A binder for this RNA-binding protein faces a mixed chemical problem: the site combines nonpolar side chains with acidic and basic ones, spread over helices, strands and loops. Covering the nonpolar patches displaces water, but any charged group buried along the way needs a new partner.

Target sequence: MPSSWPPAPIGSTKKGKPPLPQAETTHGASAHVLPDDAIARERGPLRRCIVTRQTLPKEQMIRFVIGPMRELVPDPGGRLPGRGLWLVARDDVLRKALKQGAFAKAARGSVGVPGDLGALIVSALRQRVLDFLGFARRSGEAVAGREAVLDWLRHDKVALLIQASDGSPAERSRLLGGRTEGLEFPVLTPLTAAELGGVFGRERAVHVAVSPGRMVSSLQAETARLAGFVAV

Starting design, an 87-residue helical minibinder: MSDRLRLEFVLLFLEFMREKERIKYIFSPLSDDDKKERDEKREEALDKILEKYLKKFFKIIDEKDKKAYEKWFRKVFEEFFRDFRRR

The predicted pose of the binder on its target:
């Protein structure tokens, strides 16, 4: 491979780059070191969907950017450079965007949409949930299996409950003693038993509990976005 | 770019972004001690991931397009390191 591709070292960074001047924008404005207009356009917690025109928190949406050769690139982490195109994180909204050519319209030009874009988004969101669960497991903030989860429930250690999407309704109901309301924590079902099991080194896991900790908000946000594309 | 190559590029790019994000969690500050050493290890890990993925991208990017992709990857890299800088 040509060596003309090394990344710029942090220490050789440019006039517009962040922490050298540490333009932590001491004002609420984007007068910090970055190209102001580019950064200002991405500021704030709210974004407008190019299809529904709703303005919602970024955490409920999927960002897309246009790559160098006009590729449409999903950006579920929100970290890619360039102007973002935003959709509400729902399958019906994505289908409308594709049917109506909303990406090309918003990008004011041709856009190369990858085949199976919906499947790409689902796969990316599933992987993000699985990664955050893996981090929670390693830090001792998640357990799998009926007995372990019941133990955590009895000791009020549960901030989030995840149940397998392909588990039987009876199996899911038995864990909670039939309760479906008044719970002190959200209950989410975005992943299969095989996927959950894989995080914990098992073939299957139907029940996963997450304790209060730094992964809960990430897990809730990512799981909620995934739920917009996954039936159940 | 054909639909197959476009899909391959997006899949590869999503994988690259996932590995970048993973570094953020592995090398995030857990305490104040040894920040300089931790920052150096984080930078080394990122350089290795970038080198690995640039090789993979070179297999699917036409020679005439390499400069545009290189410029874009530099911006991606700058955004990643900006998130890790403090003080």
């Amino acid at each position: 491979m040509p060596s003309s591709w090394p990344p710029a070292p942090i220490g050789s960074t440019k006039k517009g780059k962040p922490p050298l001047p540490q333009a932590e924008t001491t004002h609420g404005a984007s007068a910090h070191v970055l190209p102001d207009d580019a950064i200002a356009r991405e500021r704030g917690p709210l974004r407008r969907c190019i299809v529904t025109r709703q303005t919602l928190p970024k955490e409920q949406m999927i960002r897309f950017v246009i790559g160098p050769m006009r590729e449409l690139v999903p950006d579920p982490g929100g970290r890619l450079p360039g102007r973002g195109l935003w959709l509400v994180a729902r399958d019906d909204v994505l289908r409308k965007a594709l049917k109506q050519g909303a990406f090309a319209k918003a990008a004011r030009g041709s856009v190369g949409v990858p085949g199976d874009l919906g499947a790409l988004i689902v796969s990316a969101l599933r992987q993000r949930v699985l990664d955050f669960l893996g981090f929670a497991r390693r830090s001792g903030e998640a357990v799998a299996g009926r007995e372990a989860v019941l133990d955590w429930l009895r000791h009020d250690k549960v901030a989030l409950l995840i149940q397998a999407s392909d588990g039987s309704p009876a199996e899911r109901s038995r864990l909670l003693g039939g309760r479906t309301e008044g719970l002190e924590f959200p209950v989410l079902t975005p992943l299969t038993a095989a996927e959950l099991g894989g995080v914990f080194g098992r073939e299957r896991a139907v029940h996963v509990a997450v304790s209060p900790g730094r992964m809960v908000s990430s897990l809730q946000a990512e799981t909620a976005r995934l739920a917009g594309f996954v039936a159940v | 770019m054909s639909d197959r190559l476009r899909l391959e590029f997006v899949l590869l790019f999503l994988e690259f972004m996932r590995e970048k994000e993973r570094i953020k969690y592995i090398f995030s500050p857990l305490s104040d001690d040894d920040k300089k050493e931790r920052d150096e290890k984080r930078e080394e890990a990122l350089d290795k991931i970038l080198e690995k993925y640039l090789k993979k991208f070179f297999k699917i990017i036409d020679e005439k397009d390499k400069k545009a992709y290189e410029k874009w990857f530099r911006k991606v890299f700058e955004e990643f390191f900006r998130d890790f800088r403090r003080r």

All structures and binding effects here are computed and await experimental testing. Each trial makes one substitution in the binder and is compared with the best design so far.

What does Tyr25Phe, in the binder's first helix, do?

Prediction: The substitution is about neutral and is not kept. Both rings lie against target Phe132, Phe135 and Met215, suggesting that the hydroxyl adds little at this nonpolar patch.

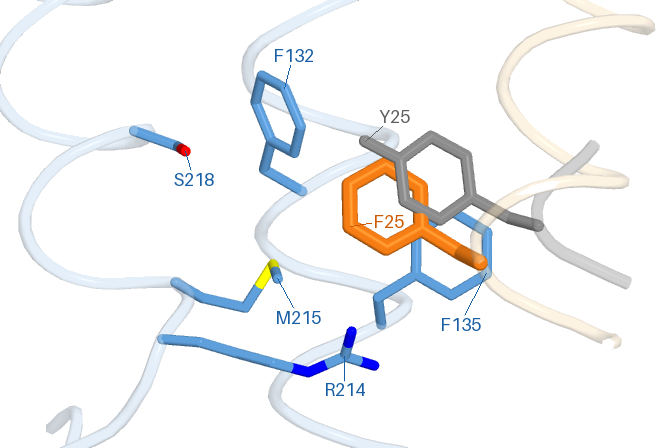
Tyr25Phe near target Phe132, Phe135 and Met215, with the old side chain gray, the new one orange and target residues blue. The close-ups each come from a single predicted structure, whose polar contacts are dashed; the discussion ignores those that don't recur across predictions.

What follows from Met17Ala, in the same helix?

Prediction: The modelled interface improves, and Ala17 is carried forward. Methionine rests on target Leu80, whereas alanine has no lasting contact. The binder shifts, bringing its Glu79 against target Pro81 and its Phe80 against target Arg79, while some other contacts lapse. Removing bulk may let the third helix settle closer.

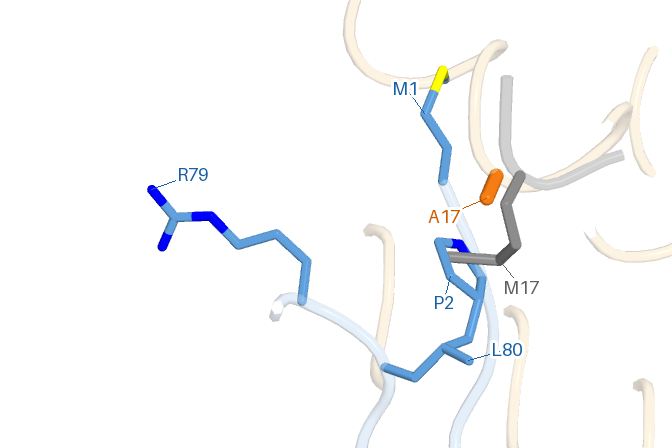
Met17Ala beside target Arg79 and Leu80.

How does Glu79Ile, in the third helix, fare?

Prediction: It is strongly beneficial in the model and joins the design. Both side chains meet target Pro81, but isoleucine offers that nonpolar ring a hydrocarbon surface without a charge to desolvate, a plausible source of the gain. As the binder moves, its Tyr25 also regains target Phe132.

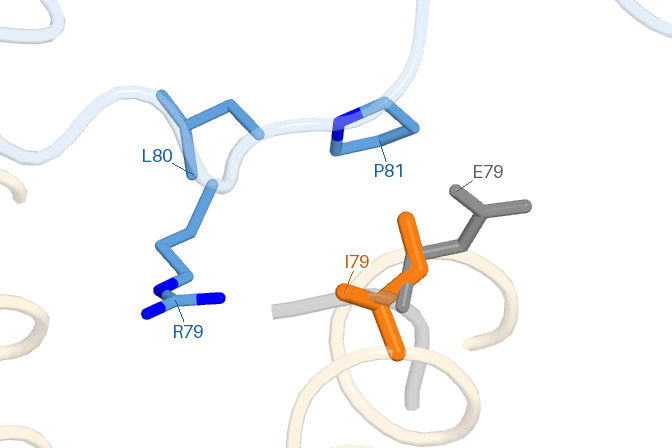
Glu79Ile near target Arg79, Leu80 and Pro81, with the old binder laid onto the new pose.

What is the effect of Glu70Leu, earlier in that helix?

Prediction: The modelled interface improves, so Leu70 stays. Glutamate only grazes target Ser4, Trp5 and Pro6, and leucine makes no consistent contact here, so direct packing does not explain the gain. Elsewhere, binder Pro29 reaches target Arg214, and binder Arg86 approaches the like-charged target Arg79.

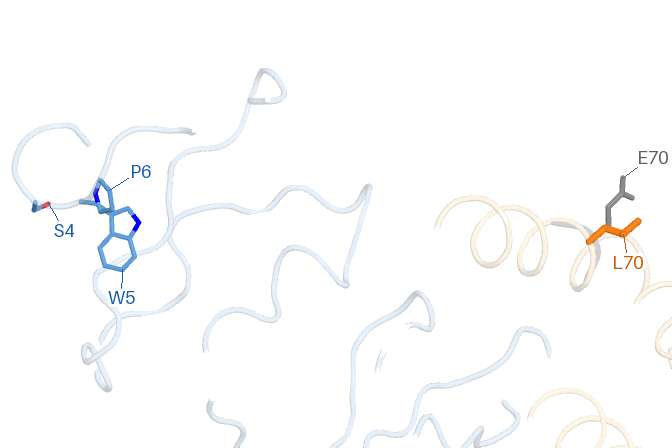
Glu70Leu with target Ser4, Trp5 and Pro6.

What happens with Arg6Lys, near the start of the first helix?

Prediction: The modelled interface deteriorates sharply, and Arg6 remains. Arginine lies along target Glu71, Gly112, Val113 and Pro114, while lysine merely brushes Gly112. Positive charge alone appears insufficient; the reach and flat guanidinium group of arginine may matter.

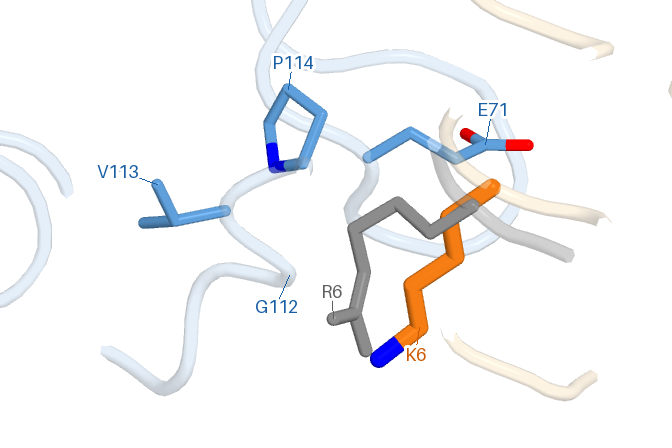
Arg6Lys with target Glu71, Gly112, Val113 and Pro114.

What about Leu30Gln, in the loop after the first helix?

Prediction: This substitution is predicted to be strongly deleterious and is dropped. Leucine makes only glancing contact with target Ser139 and Arg214, and glutamine holds no contact. The binder shifts and its Pro29 leaves target Arg214. Leucine might help shape the loop, but its slight contacts cannot account for so large a loss.

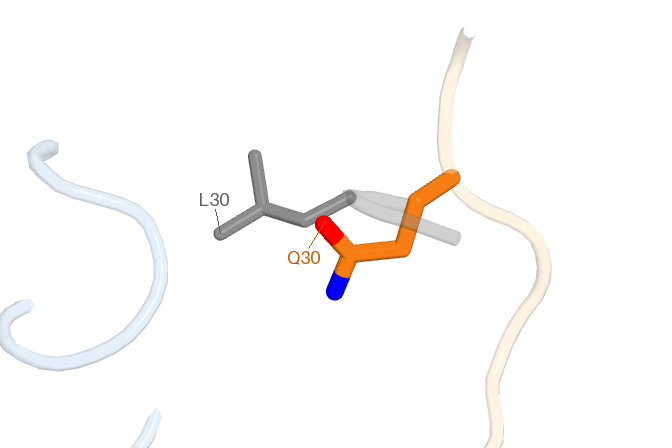
Leu30Gln, with the old binder laid onto the new pose and no target residue near enough to draw.

How does the design respond to Arg22Tyr, in the first helix?

Prediction: The modelled interface deteriorates greatly, so Arg22 is retained. Arginine forms a salt bridge with target Asp131 and lies against target Phe135. Tyrosine keeps neither, and binder Tyr25 loses target Phe132 and Met215. The charge pair probably helps hold this end of the helix in place.

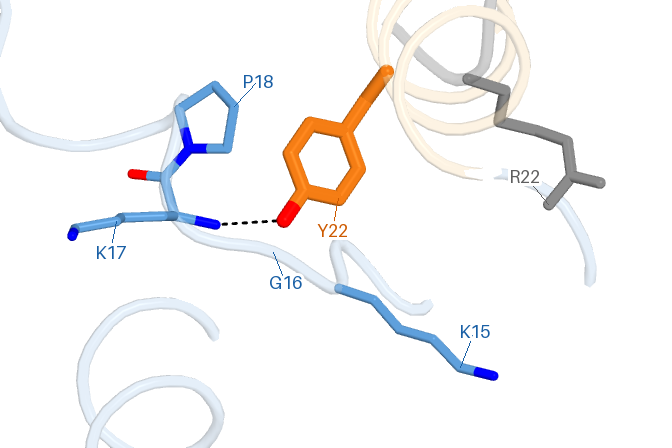
Arg22Tyr with target Lys15, Gly16, Lys17 and Pro18, the old binder laid onto the new pose.

What does Arg18Lys do, one turn earlier?

Prediction: It is strongly deleterious in the model and is discarded. Both residues touch target Gln127, but only arginine forms a salt bridge with target Asp131. The shorter lysine, with its single amino group, presumably cannot meet the carboxylate as well.

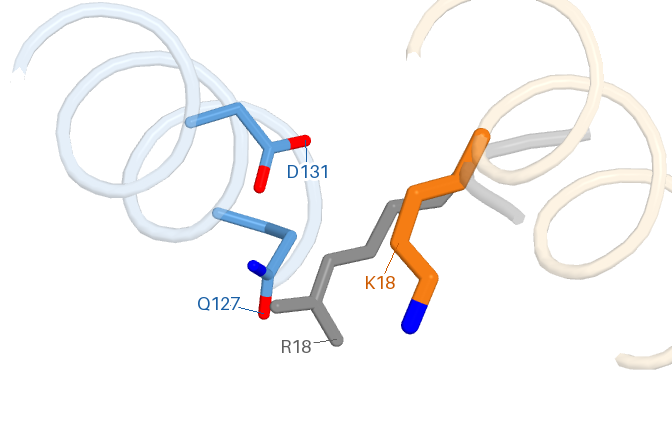
Arg18Lys beside target Gln127 and Asp131.

What results from Asp83Pro, late in the third helix?

Prediction: The modelled interface deteriorates, and Asp83 stays. Its salt bridge with target Arg79 disappears, and proline supplies no replacement contact. Binder Phe9, Val10 and Phe13 also lose contacts as the pose moves. Proline lacks a backbone NH and may disturb the helix, so the loss cannot be assigned to charge alone.

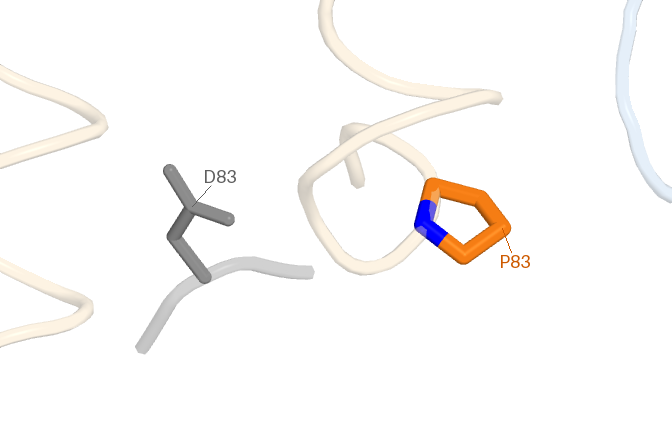
Asp83Pro, with the old binder laid onto the new pose and no target residue within drawing range.

How does Tyr25Val fare in the first helix?

Prediction: A large deterioration of the modelled interface leaves Tyr25 in place. Valine touches target Phe135 but misses Phe132 and Met215. Since phenylalanine was tolerated in the starting design, this patch seems to need a large ring able to span it.

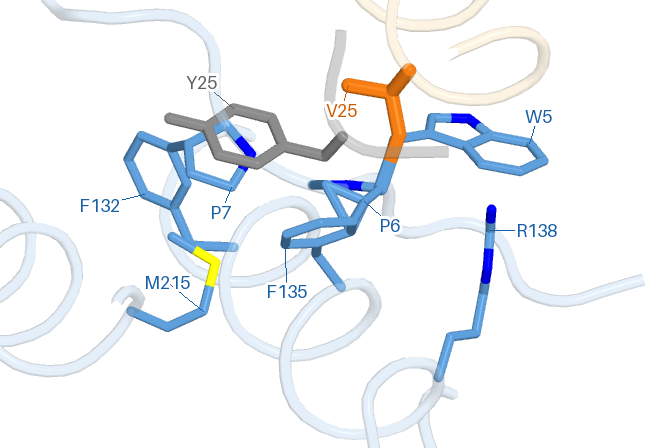
Tyr25Val with target residues including Phe132, Phe135 and Met215.

What is the effect of Arg6His?

Prediction: The substitution is predicted to be deleterious and is not adopted. Histidine preserves arginine's contacts with target Glu71, Gly112, Val113 and Pro114, and hydrogen-bonds to the backbone of target Leu72 and Gly112. However, the binder shifts, its Phe13 leaving target Val73 and its Phe80 leaving target Leu80. A good local fit may come at the expense of packing elsewhere.

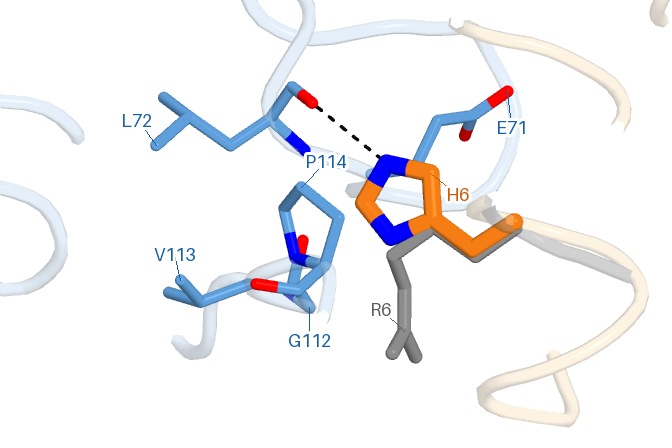
Arg6His with target Glu71, Leu72 and Gly112 to Pro114, the old binder laid onto the new pose.

And Arg6Ile?

Prediction: The modelled interface deteriorates severely, and the substitution is set aside. Of arginine's partners, isoleucine only skims target Glu71, and the binder adopts a different pose. A short, branched hydrocarbon seems poorly matched to an acidic side chain and exposed backbone.

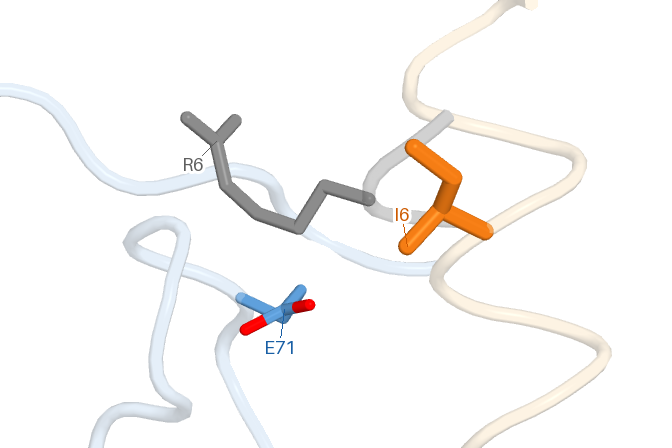
Arg6Ile near target Glu71, with the old binder laid onto the new pose.

What follows from Leu14Ala, midway along the first helix?

Prediction: The effect is predicted to be strongly deleterious, so Leu14 remains. Leucine sits against target Pro74, and alanine loses that contact. The binder shifts, breaking the salt bridge between its Arg22 and target Asp131. Unlike the bulk at binder position 17, this side chain appears to support the pose.

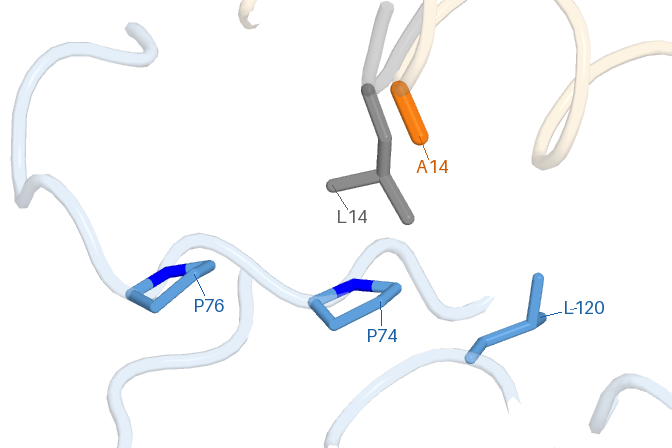
Leu14Ala with target Pro74, Pro76 and Leu120.

What does Arg86Glu do in the binder's C-terminal tail?

Prediction: It is beneficial in the model, and Glu86 is carried forward. The original arginine lies close to target Arg79, putting positive charges together. Glutamate scarcely touches that residue, so relief of repulsion is a likelier explanation than a new salt bridge.

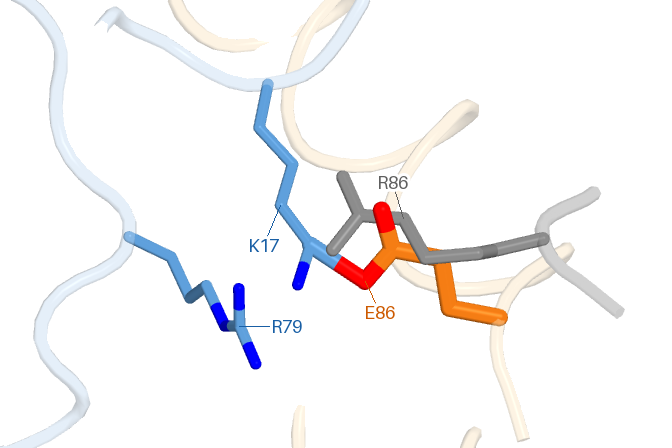
Arg86Glu with target Lys17 and Arg79, the old binder laid onto the new pose.

How does Trp72Phe, in the third helix, compare?

Prediction: The modelled interface deteriorates, and Trp72 is kept. Tryptophan covers target Gly67, Pro68 and Pro81, whereas phenylalanine keeps the prolines but loses Gly67. The broader indole probably covers this surface more completely.

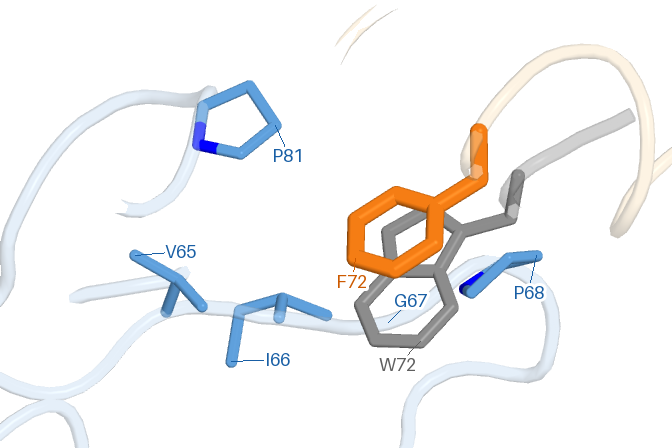
Trp72Phe with target Val65 to Pro68 and Pro81.

What happens with Arg6Tyr?

Prediction: It is predicted to be strongly deleterious, and Arg6 again remains. Tyrosine touches target Glu71, Gly112 and Pro114 just as arginine does, so those contacts do not explain the result. The binder shifts, and farther along the helix its Arg22 packs less against target Asp131 and its Ile26 leaves target Phe135. Arginine's combination of length, flexibility and charge may be what sets the helix in position.

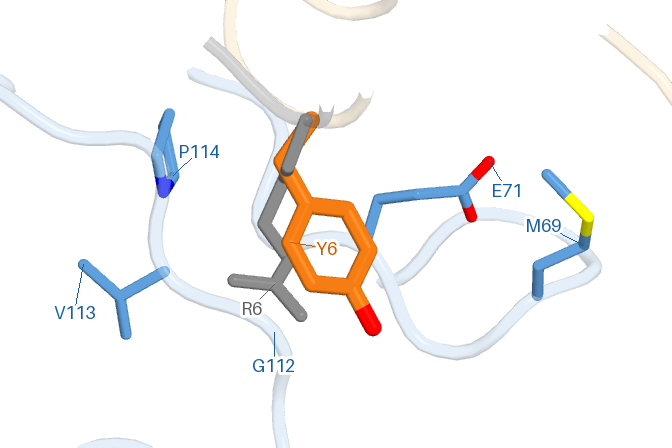
Arg6Tyr with target Met69, Glu71 and Gly112 to Pro114.

What is the effect of Lys75Gln, in the third helix?

Prediction: The substitution is roughly neutral in the model and is not kept. Both side chains lie against target Pro81, suggesting that the contact does not depend on lysine's charge.

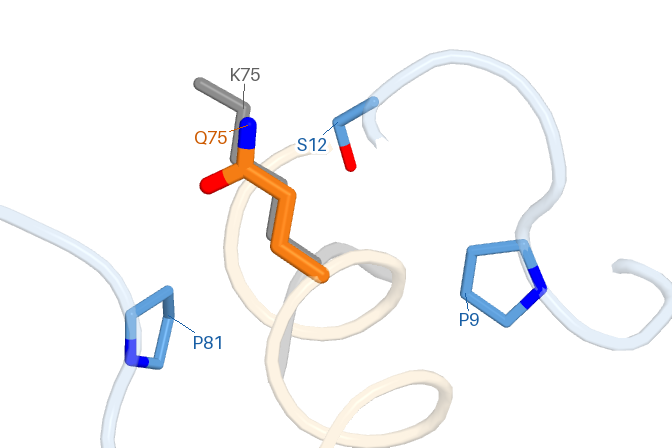
Lys75Gln with target Pro9, Ser12 and Pro81.

The best design overall carries Met17Ala, Glu79Ile, Glu70Leu and Arg86Glu. Its modelled interface is greatly improved over the start and is predicted with confidence. In this model, binder Leu70 does rest against target Trp5.

Final design: MSDRLRLEFVLLFLEFAREKERIKYIFSPLSDDDKKERDEKREEALDKILEKYLKKFFKIIDEKDKKAYLKWFRKVFEIFFRDFRER

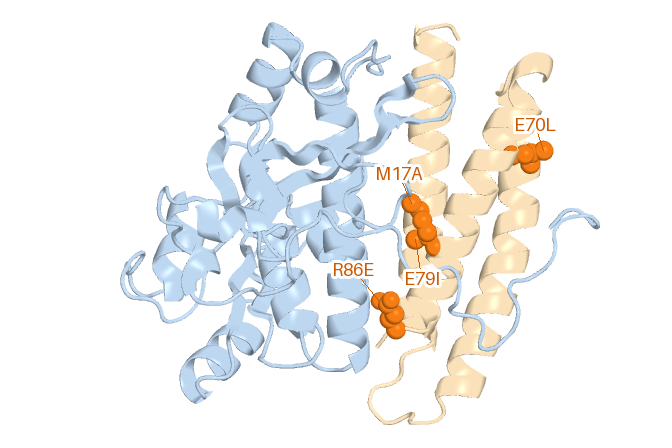
The final complex, with the target pale blue, the binder pale orange and side chains that differ from the start as orange spheres.

For this target, the predictions favor a first helix with arginine at binder position 6, against target Glu71 and the Gly112 loop, and arginines at 18 and 22, paired with target Asp131. They favor leucine at 14 against target Pro74, a small residue at 17, and tyrosine or phenylalanine at 25 across target Phe132, Phe135 and Met215. Binder Leu7, Val10, Leu11 and Phe13 add nonpolar packing, though they were never varied. In the following loop, binder Leu30 is preferred to glutamine.

Along the binder's third helix, the predictions favor leucine at 70, tryptophan at 72, isoleucine at 79 against target Pro81, and aspartate at 83 facing target Arg79, while position 75 accepts lysine or glutamine. They argue against swapping binder Arg6 or Arg18 for lysine, shrinking binder positions 14, 25 or 72, placing proline at 83, and leaving a positive charge at 86 near target Arg79.